# Mutating a nanobody against MutT

The target is DNA mismatch repair protein MutT from Oscillospiraceae.

Target sequence: MHEVFFIESADDDTLKFAAVVSRCHGRWVFCREKGRDTYEIPGGSRKSDENIEETARRWLYEKTGAARFCMVPVCVYKVKEESGGQTFGMLYFAEIQEFFALPDPEMWHVEFFDGVPGELTYPDIEPALLHHAEEAVKKLMP

Starting nanobody, numbered sequentially along the chain: QVQLQESGGGLVQPGGSLRLSCAASGTDLSLNDMGWYRQAPGKERELVASIMSTGFKAYAESVEGRFTISRDNVKNTLYLQMNSLKPEDTAMYYCRDFTRDSWGQGTQVTVSS

The predicted pose of the binder on its target:
């Protein structure tokens, strides 16, 4: 069993993944890979030539088509494996105002939810990230 | 109607342990995402530990290795085991049901020599 720890900050170069908990007009924004029946928070792996904010913005665009939005950092999260391995990611929150057409509609679909979707691609970690971001949003963007 | 009732708080010396309980009625905790928050005087409420309906656990880094969240589905009760307590753990502790968006009334934990 692995666990997640929410951390105030970490050096940018240690961050391997970005997750962008997103809302649009009061609903949560999730993406779904074509051919799957599960939903996920927009996000993905960092490229070597990016900082973590660039990673977050790229995946938000690639998986949702977000055109106009405000995005704020929420926290670092550490995923601790049972073996003792650790992976660090950056959790963002985005309020999306407008979308372009999806860059790759053959790969991704965007769906909107009032709460946590019933079928998640990452059912262990994604609800925890969403609940944590929701609390932070109430404090940061009332 | 959902009700959450915390107990187990109190005064304890640094290095001591406490176990908080949150008894739930009107809902089945095994189906819900649950969490423990704390609020120290003059500070904003912070999430300390959570347990998802799947059993996945998450913690604030400040309590890593010292606090453990768990639940007993038979007793419909959420727990927070707090070990190696420090003065900075002093706060009002609250149980939250994320799924039903419900809060308990809180139980005070005071760590003082």
């Amino acid at each position: 069993m692995h666990e997640v720890f929410f951390i105030e900050s970490a050096d940018d170069d240690t961050l391997k993944f970005a997750a962008v908990v997103s809302r649009c007009h009061g609903r949560w924004v999730f993406c779904r890979e074509k051919g799957r029946d599960t939903y996920e928070i927009p996000g993905g792996s960092r490229k070597s030539d990016e900082n973590i904010e660039e990673t977050a913005r790229r995946w938000l665009y690639e998986k949702t088509g977000a055109a106009r939005f405000c995005m704020v950092p929420v926290c670092v999260y550490k995923v601790k494996e049972e073996s003792g391995g650790q992976t660090f990611g950056m959790l963002y929150f985005a309020e999306i105002q407008e979308f372009f057409a999806l860059p790759d509609p053959e790969m991704w679909h965007v769906e909107f939810f009032d709460g946590v979707p019933g079928e998640l691609t990452y059912p262990d970690i994604e609800p925890a990230l969403l609940h944590h971001a929701e609390e932070a949003v109430k404090k940061l963007m009332p | 109607q959902v009700q959450l009732q915390e107990s187990g708080g109190g005064l304890v010396q640094p290095g001591g342990s406490l176990r908080l309980s949150c008894a739930a009625s009107g809902t089945d905790l095994s189906l819900n995402d649950m969490g423990w928050y704390r609020q120290a005087p003059g500070k904003e409420r912070e999430l300390v530990a959570s347990i998802m309906s799947t059993g996945f656990k998450a913690y604030a880094e400040s309590v890593e290795g010292r606090f453990t969240i768990s639940r007993d589905n038979v007793k419909n009760t959420l727990y927070l085991q707090m070990n190696s307590l420090k003065p900075e753990d002093t706060a009002m502790y609250y149980c939250r049901d994320f799924t039903r968006d419900s809060w308990g009334q809180g139980t005070q934990v005071t760590v003082s020599s």

All structures and changes in binding described here come from computation, not from experiment.

## Trial 1

What does A58L, a larger hydrophobic side chain in the binder's CDR2, do?

Result: Computed binding goes down. Neither the starting design nor the mutant has a reliable pose on the target, so no contact explains the drop.

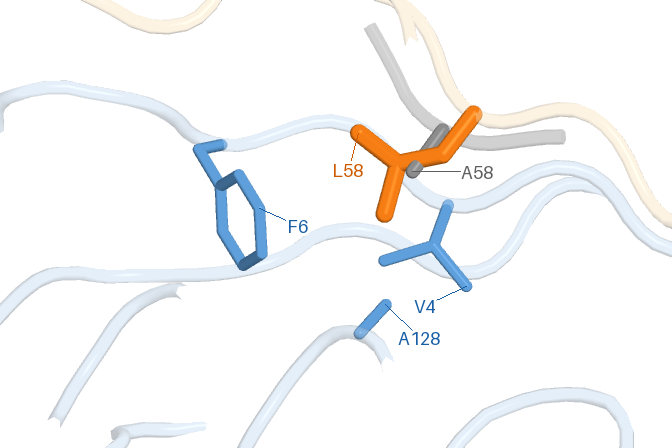
A58L with target Val4, Phe6 and Ala128, showing the old side chain in gray, the new one in orange and target residues in blue. These views use one predicted model apiece and draw its polar contacts as dashes; only those that persist from model to model count as bonds in the text.

## Trial 2

How does K57Y in CDR2 compare with the starting design?

Result: The mutant is predicted to bind more weakly. A flexible, positive side chain becomes aromatic, but neither can be assigned a target partner.

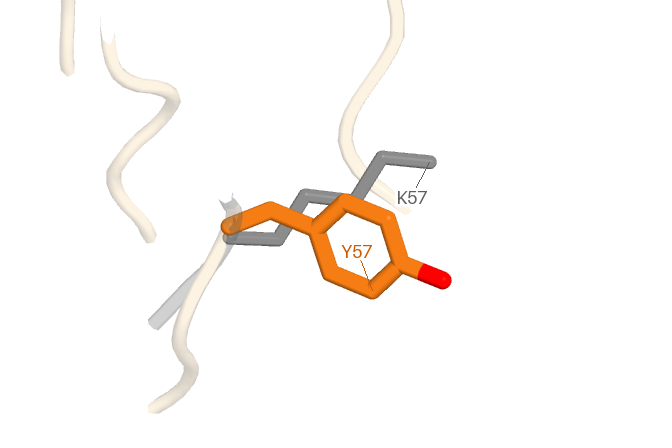
K57Y, with the old binder laid onto the new pose and no target residue close enough to draw.

## Trial 3

What happens when T54G removes a CDR2 side chain?

Result: The mutation is expected to hurt. Glycine may loosen the loop, though that is an inference without a dependable pose behind it.

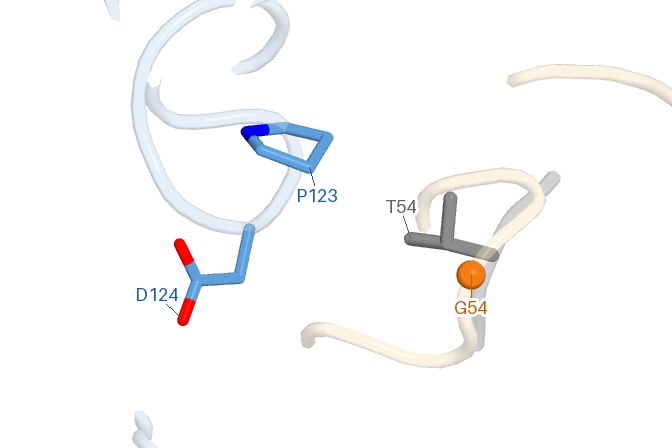
T54G with target Pro123 and Asp124.

## Trial 4

What follows from F56K, which trades a CDR2 aromatic ring for a positive charge?

Result: It is predicted to diminish binding. Losing hydrophobic surface could matter, but the binder's placement is uncertain with either residue.

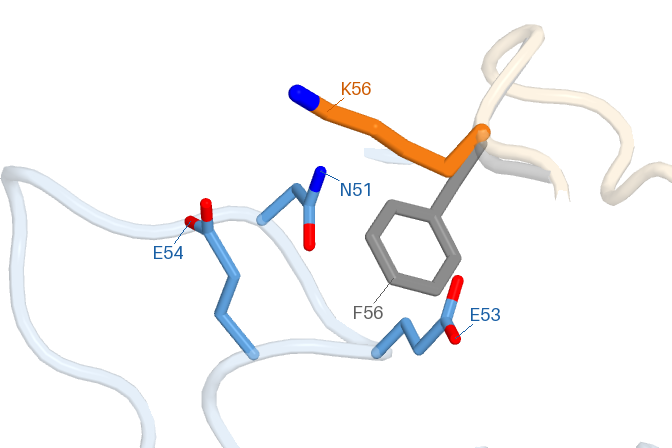
F56K with target Asn51, Glu53 and Glu54, the old binder overlaid on the new pose.

## Trial 5

Does D33L in CDR1 move computed binding up or down?

Result: Down, relative to the start. Leucine removes a negative charge and the side chain's ability to hydrogen bond, though neither model establishes its contacts.

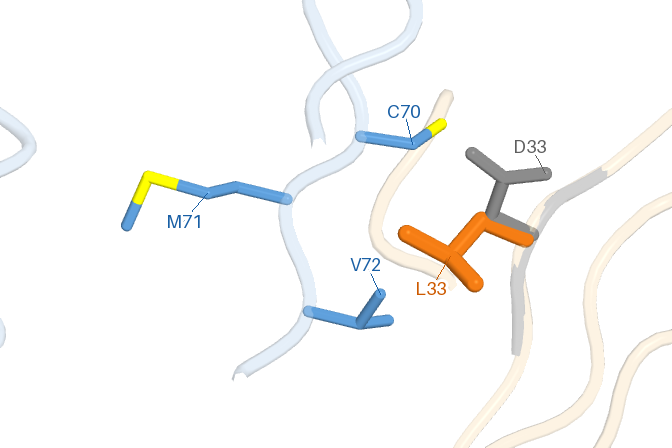
D33L with target Cys70, Met71 and Val72, the old binder superimposed on the new pose.

## Trial 6

How does the binder fare with Y59H, a smaller ring in CDR2?

Result: Weaker binding is predicted. Histidine offers less surface for packing than tyrosine, but the poses are too doubtful to confirm that cause.

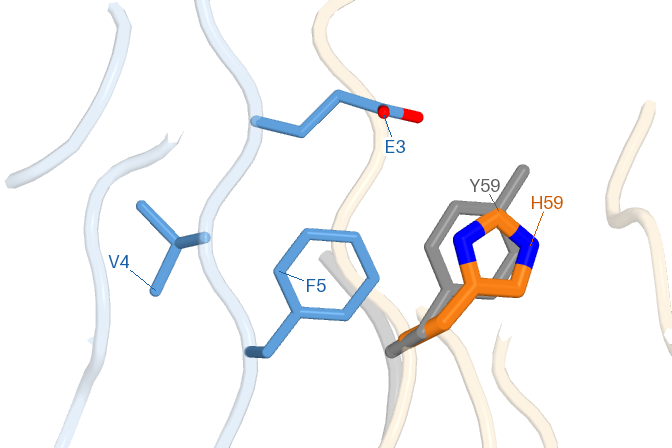
Y59H with target Glu3, Val4 and Phe5.

## Trial 7

What does adding a side chain to CDR2 through G55L do?

Result: Computed binding falls. Glycine allows backbone turns that leucine disfavors, a possible reason that the uncertain complexes cannot settle.

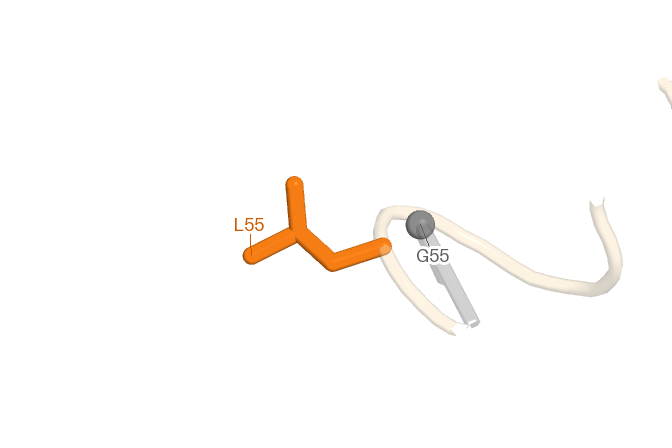
G55L, with the old binder overlaid on the new pose and no target residue within drawing range.

## Trial 8

Is R96S in CDR3 expected to help or hurt?

Result: It is expected to hurt. Serine lacks arginine's reach and charge, although neither version docks convincingly enough to reveal a lost interaction.

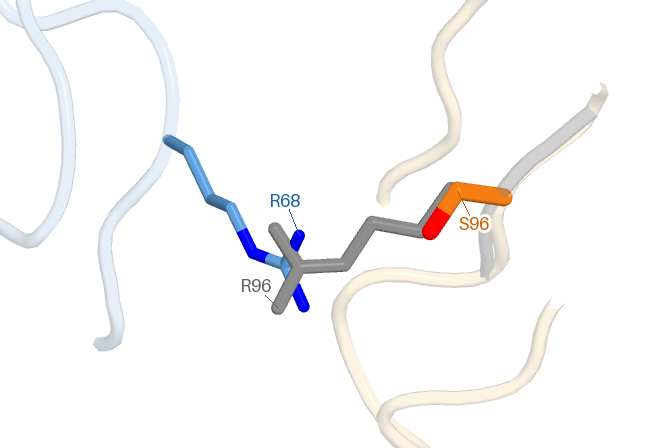
R96S with target Arg68, the old binder laid onto the new pose.

## Trial 9

How does F56R, which brings a flat, charged group to CDR2, perform?

Result: This mutant is predicted to bind more weakly than the start. Contacts remain unresolved, but the lysine and arginine outcomes together suggest that position 56 prefers a hydrophobic ring to a positive charge.

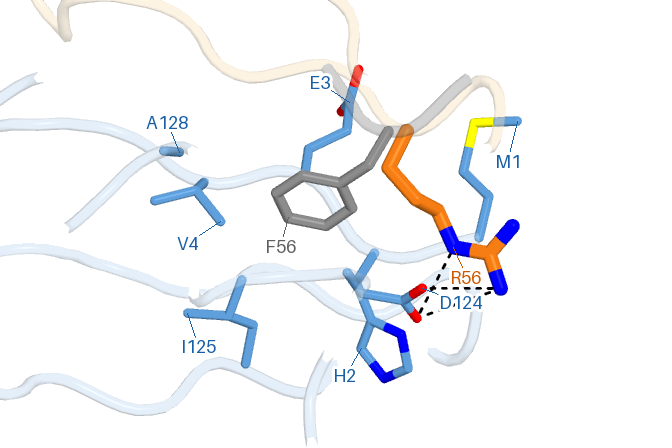
F56R with target Met1, His2, Glu3, Val4, Asp124, Ile125 and Ala128.

## Trial 10

What is the effect of M52K in CDR2?

Result: The mutation is predicted to diminish binding. Lysine is flexible like methionine but costlier to bury, though no trustworthy pose shows whether it is buried.

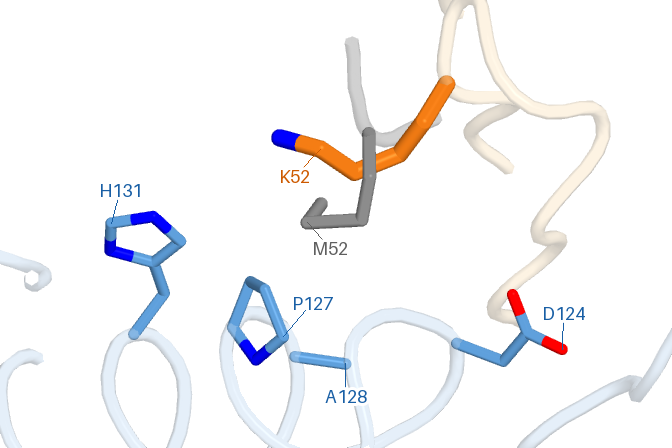
M52K with target Asp124, Pro127, Ala128 and His131.

## Trial 11

What about M52F, an aromatic ring at the same position?

Result: Computed binding goes down, again without a credible pose. Since charged and aromatic replacements both lose, methionine's combination of flexibility and hydrophobicity may matter.

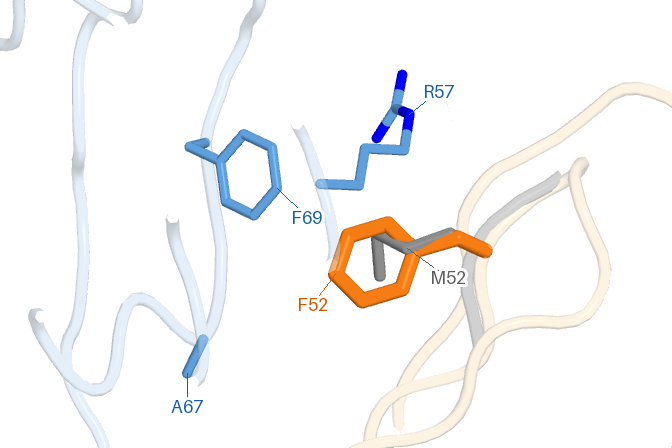
M52F with target Arg57, Ala67 and Phe69, the old binder superimposed on the new pose.

## Trial 12

How does D33S, small and polar, fare in CDR1?

Result: It is expected to hurt, so the start remains the running best. Serine and leucine both remove the negative charge, a possible common cause that these uncertain poses cannot verify.

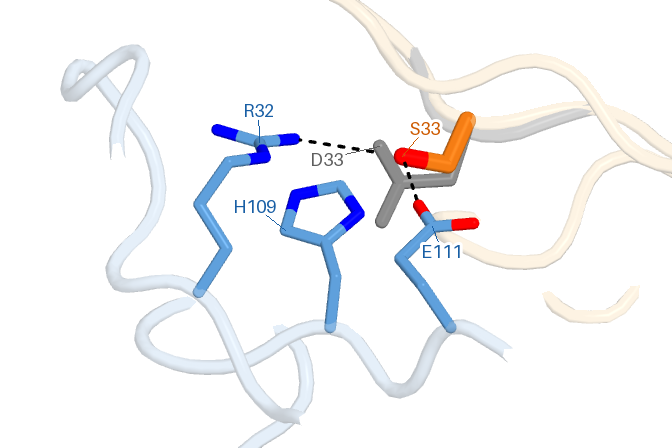
D33S with target Arg32, His109 and Glu111, the old binder overlaid on the new pose.

## Trial 13

What happens when L29V shortens a hydrophobic side chain in CDR1?

Result: Computed binding goes up, and L29V is carried forward as the running best. The binder now has a credible pose, yet its Val29 makes no consistent contact with the target. Direct contacts therefore do not explain the gain. The shorter, beta-branched side chain may act indirectly, by changing how CDR1 sits.

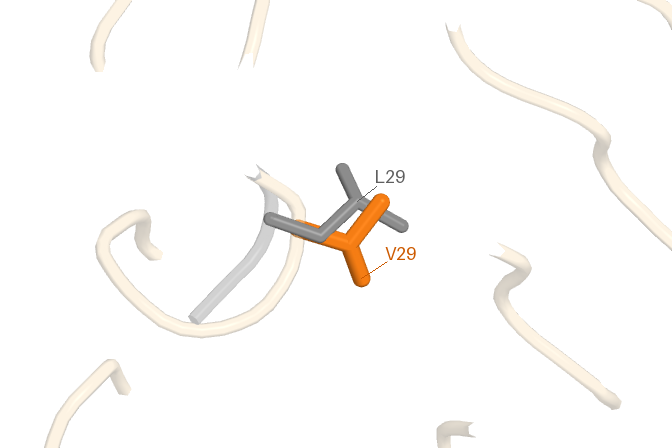
L29V, with no target residue near enough to draw.

## Trial 14

With L29V in place, what does A58I in CDR2 do?

Result: The mutant is predicted to bind far more weakly than the running best. Binder Ala58 nestles against target Val4 and Phe6, whereas with isoleucine the reliable pose disappears. Leucine also loses here in trial 1, which suggests that this hydrophobic spot has room for a methyl group and little more. Ala58 stays.

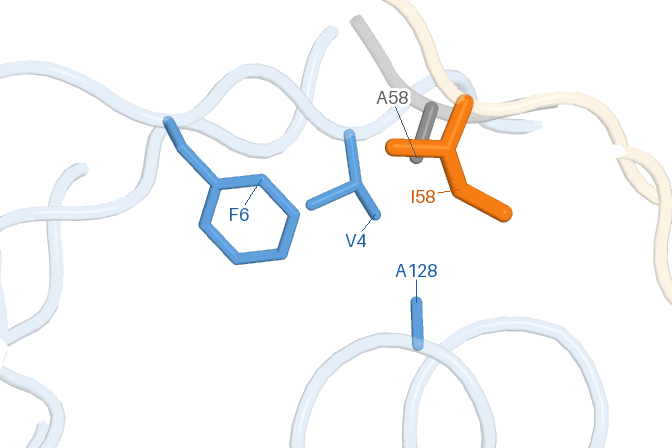
A58I with target Val4, Phe6 and Ala128.

## Trial 15

How does the running best respond to S53K, a long, positive side chain in CDR2?

Result: The mutation is predicted to boost binding greatly, and it joins L29V in the running best. Binder Ser53 has no stable target partner, and Lys53 only grazes target Gly118.

Other contacts shift as well. Binder Thr54 gains packing against target Pro123, and binder Arg96 moves its salt bridge from target Glu135 to Glu134. The benefit may thus come from a resettling of the interface more than from lysine's own contact.

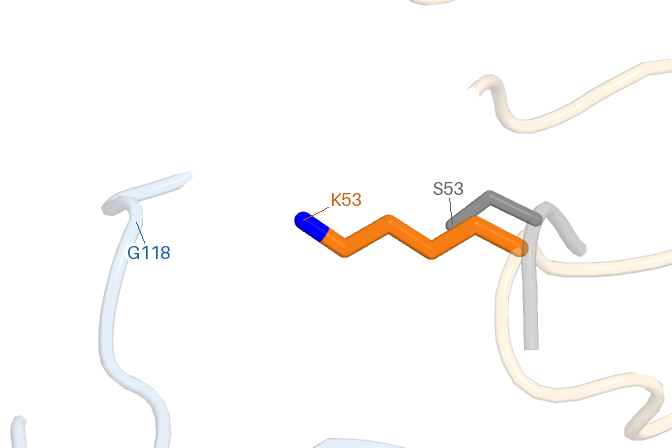
S53K with target Gly118.

## Trial 16

What does D33L in CDR1 do when made on L29V+S53K?

Result: Computed binding drops sharply, and the running best is unchanged. Binder Asp33 hydrogen bonds to target His131 and rests against it, while the leucine mutant has no dependable pose. Leucine is similar in shape but cannot supply that bond, a plausible reason for the loss. The earlier losses with leucine and serine also fit a preference for aspartate's carboxylate.

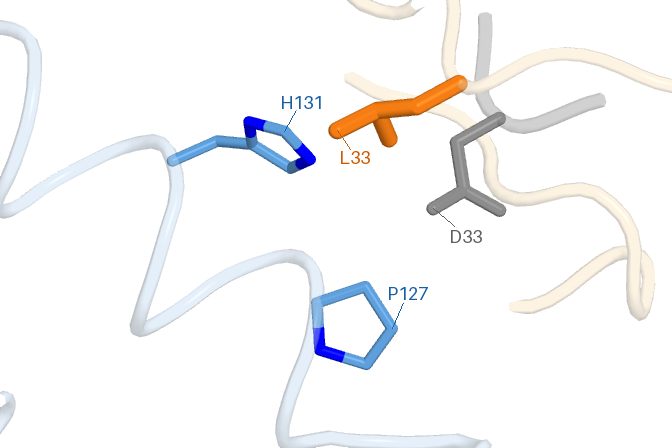
D33L with target Pro127 and His131.

## What this target wants from a binder

The best design overall is L29V+S53K. It is predicted to bind far more tightly than the start, with a confidently modelled interface.

Final sequence: QVQLQESGGGLVQPGGSLRLSCAASGTDVSLNDMGWYRQAPGKERELVASIMKTGFKAYAESVEGRFTISRDNVKNTLYLQMNSLKPEDTAMYYCRDFTRDSWGQGTQVTVSS

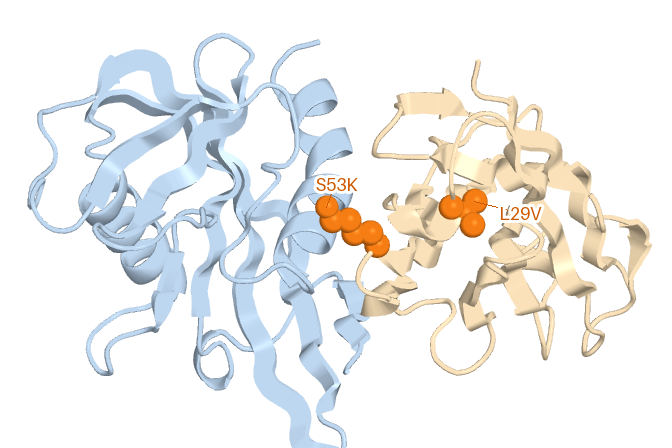
The whole final complex, with the target in pale blue, the binder in pale orange and the mutated Val29 and Lys53 side chains as orange spheres.

The predictions favor a binder that pairs with the target's N-terminal strand and covers the neighboring helix. Along the strand, backbone hydrogen bonds join binder Lys57 to target Val4, binder Tyr59 to target Val4 and Phe6, and binder Glu61 to target Phe6. Tyr59 also lies against target Phe5, and Glu61 against target Ile7. Binder Glu64, a framework residue like Glu61, touches target Phe5 and forms salt bridges with target Lys78 and Lys80.

Hydrophobic side chains suit the middle of the site. Binder Phe56 spans target Met1 through Val4 along with Asp124, Ile125 and Ala128, while the binder's flexible Met52 meets target Pro127, Ala128 and His131. Binder Phe98 also leans on His131. Polar partners complete the interface: binder Asp33 hydrogen bonds to target His131, binder Thr54 to target Asp124, and binder Arg96 pairs with target Glu134.

The predictions favor keeping these residues, with a small alanine at 58, valine at 29 and lysine at 53. They most clearly disfavor bulk at 58 and leucine at 33. Positive charges at 52 or 56, phenylalanine at 52, serine at 33 or 96, and the replacements tried at 54, 55, 57 and 59 also lower computed binding. Those trials lack a reliable pose, however, so their structural causes remain inferences.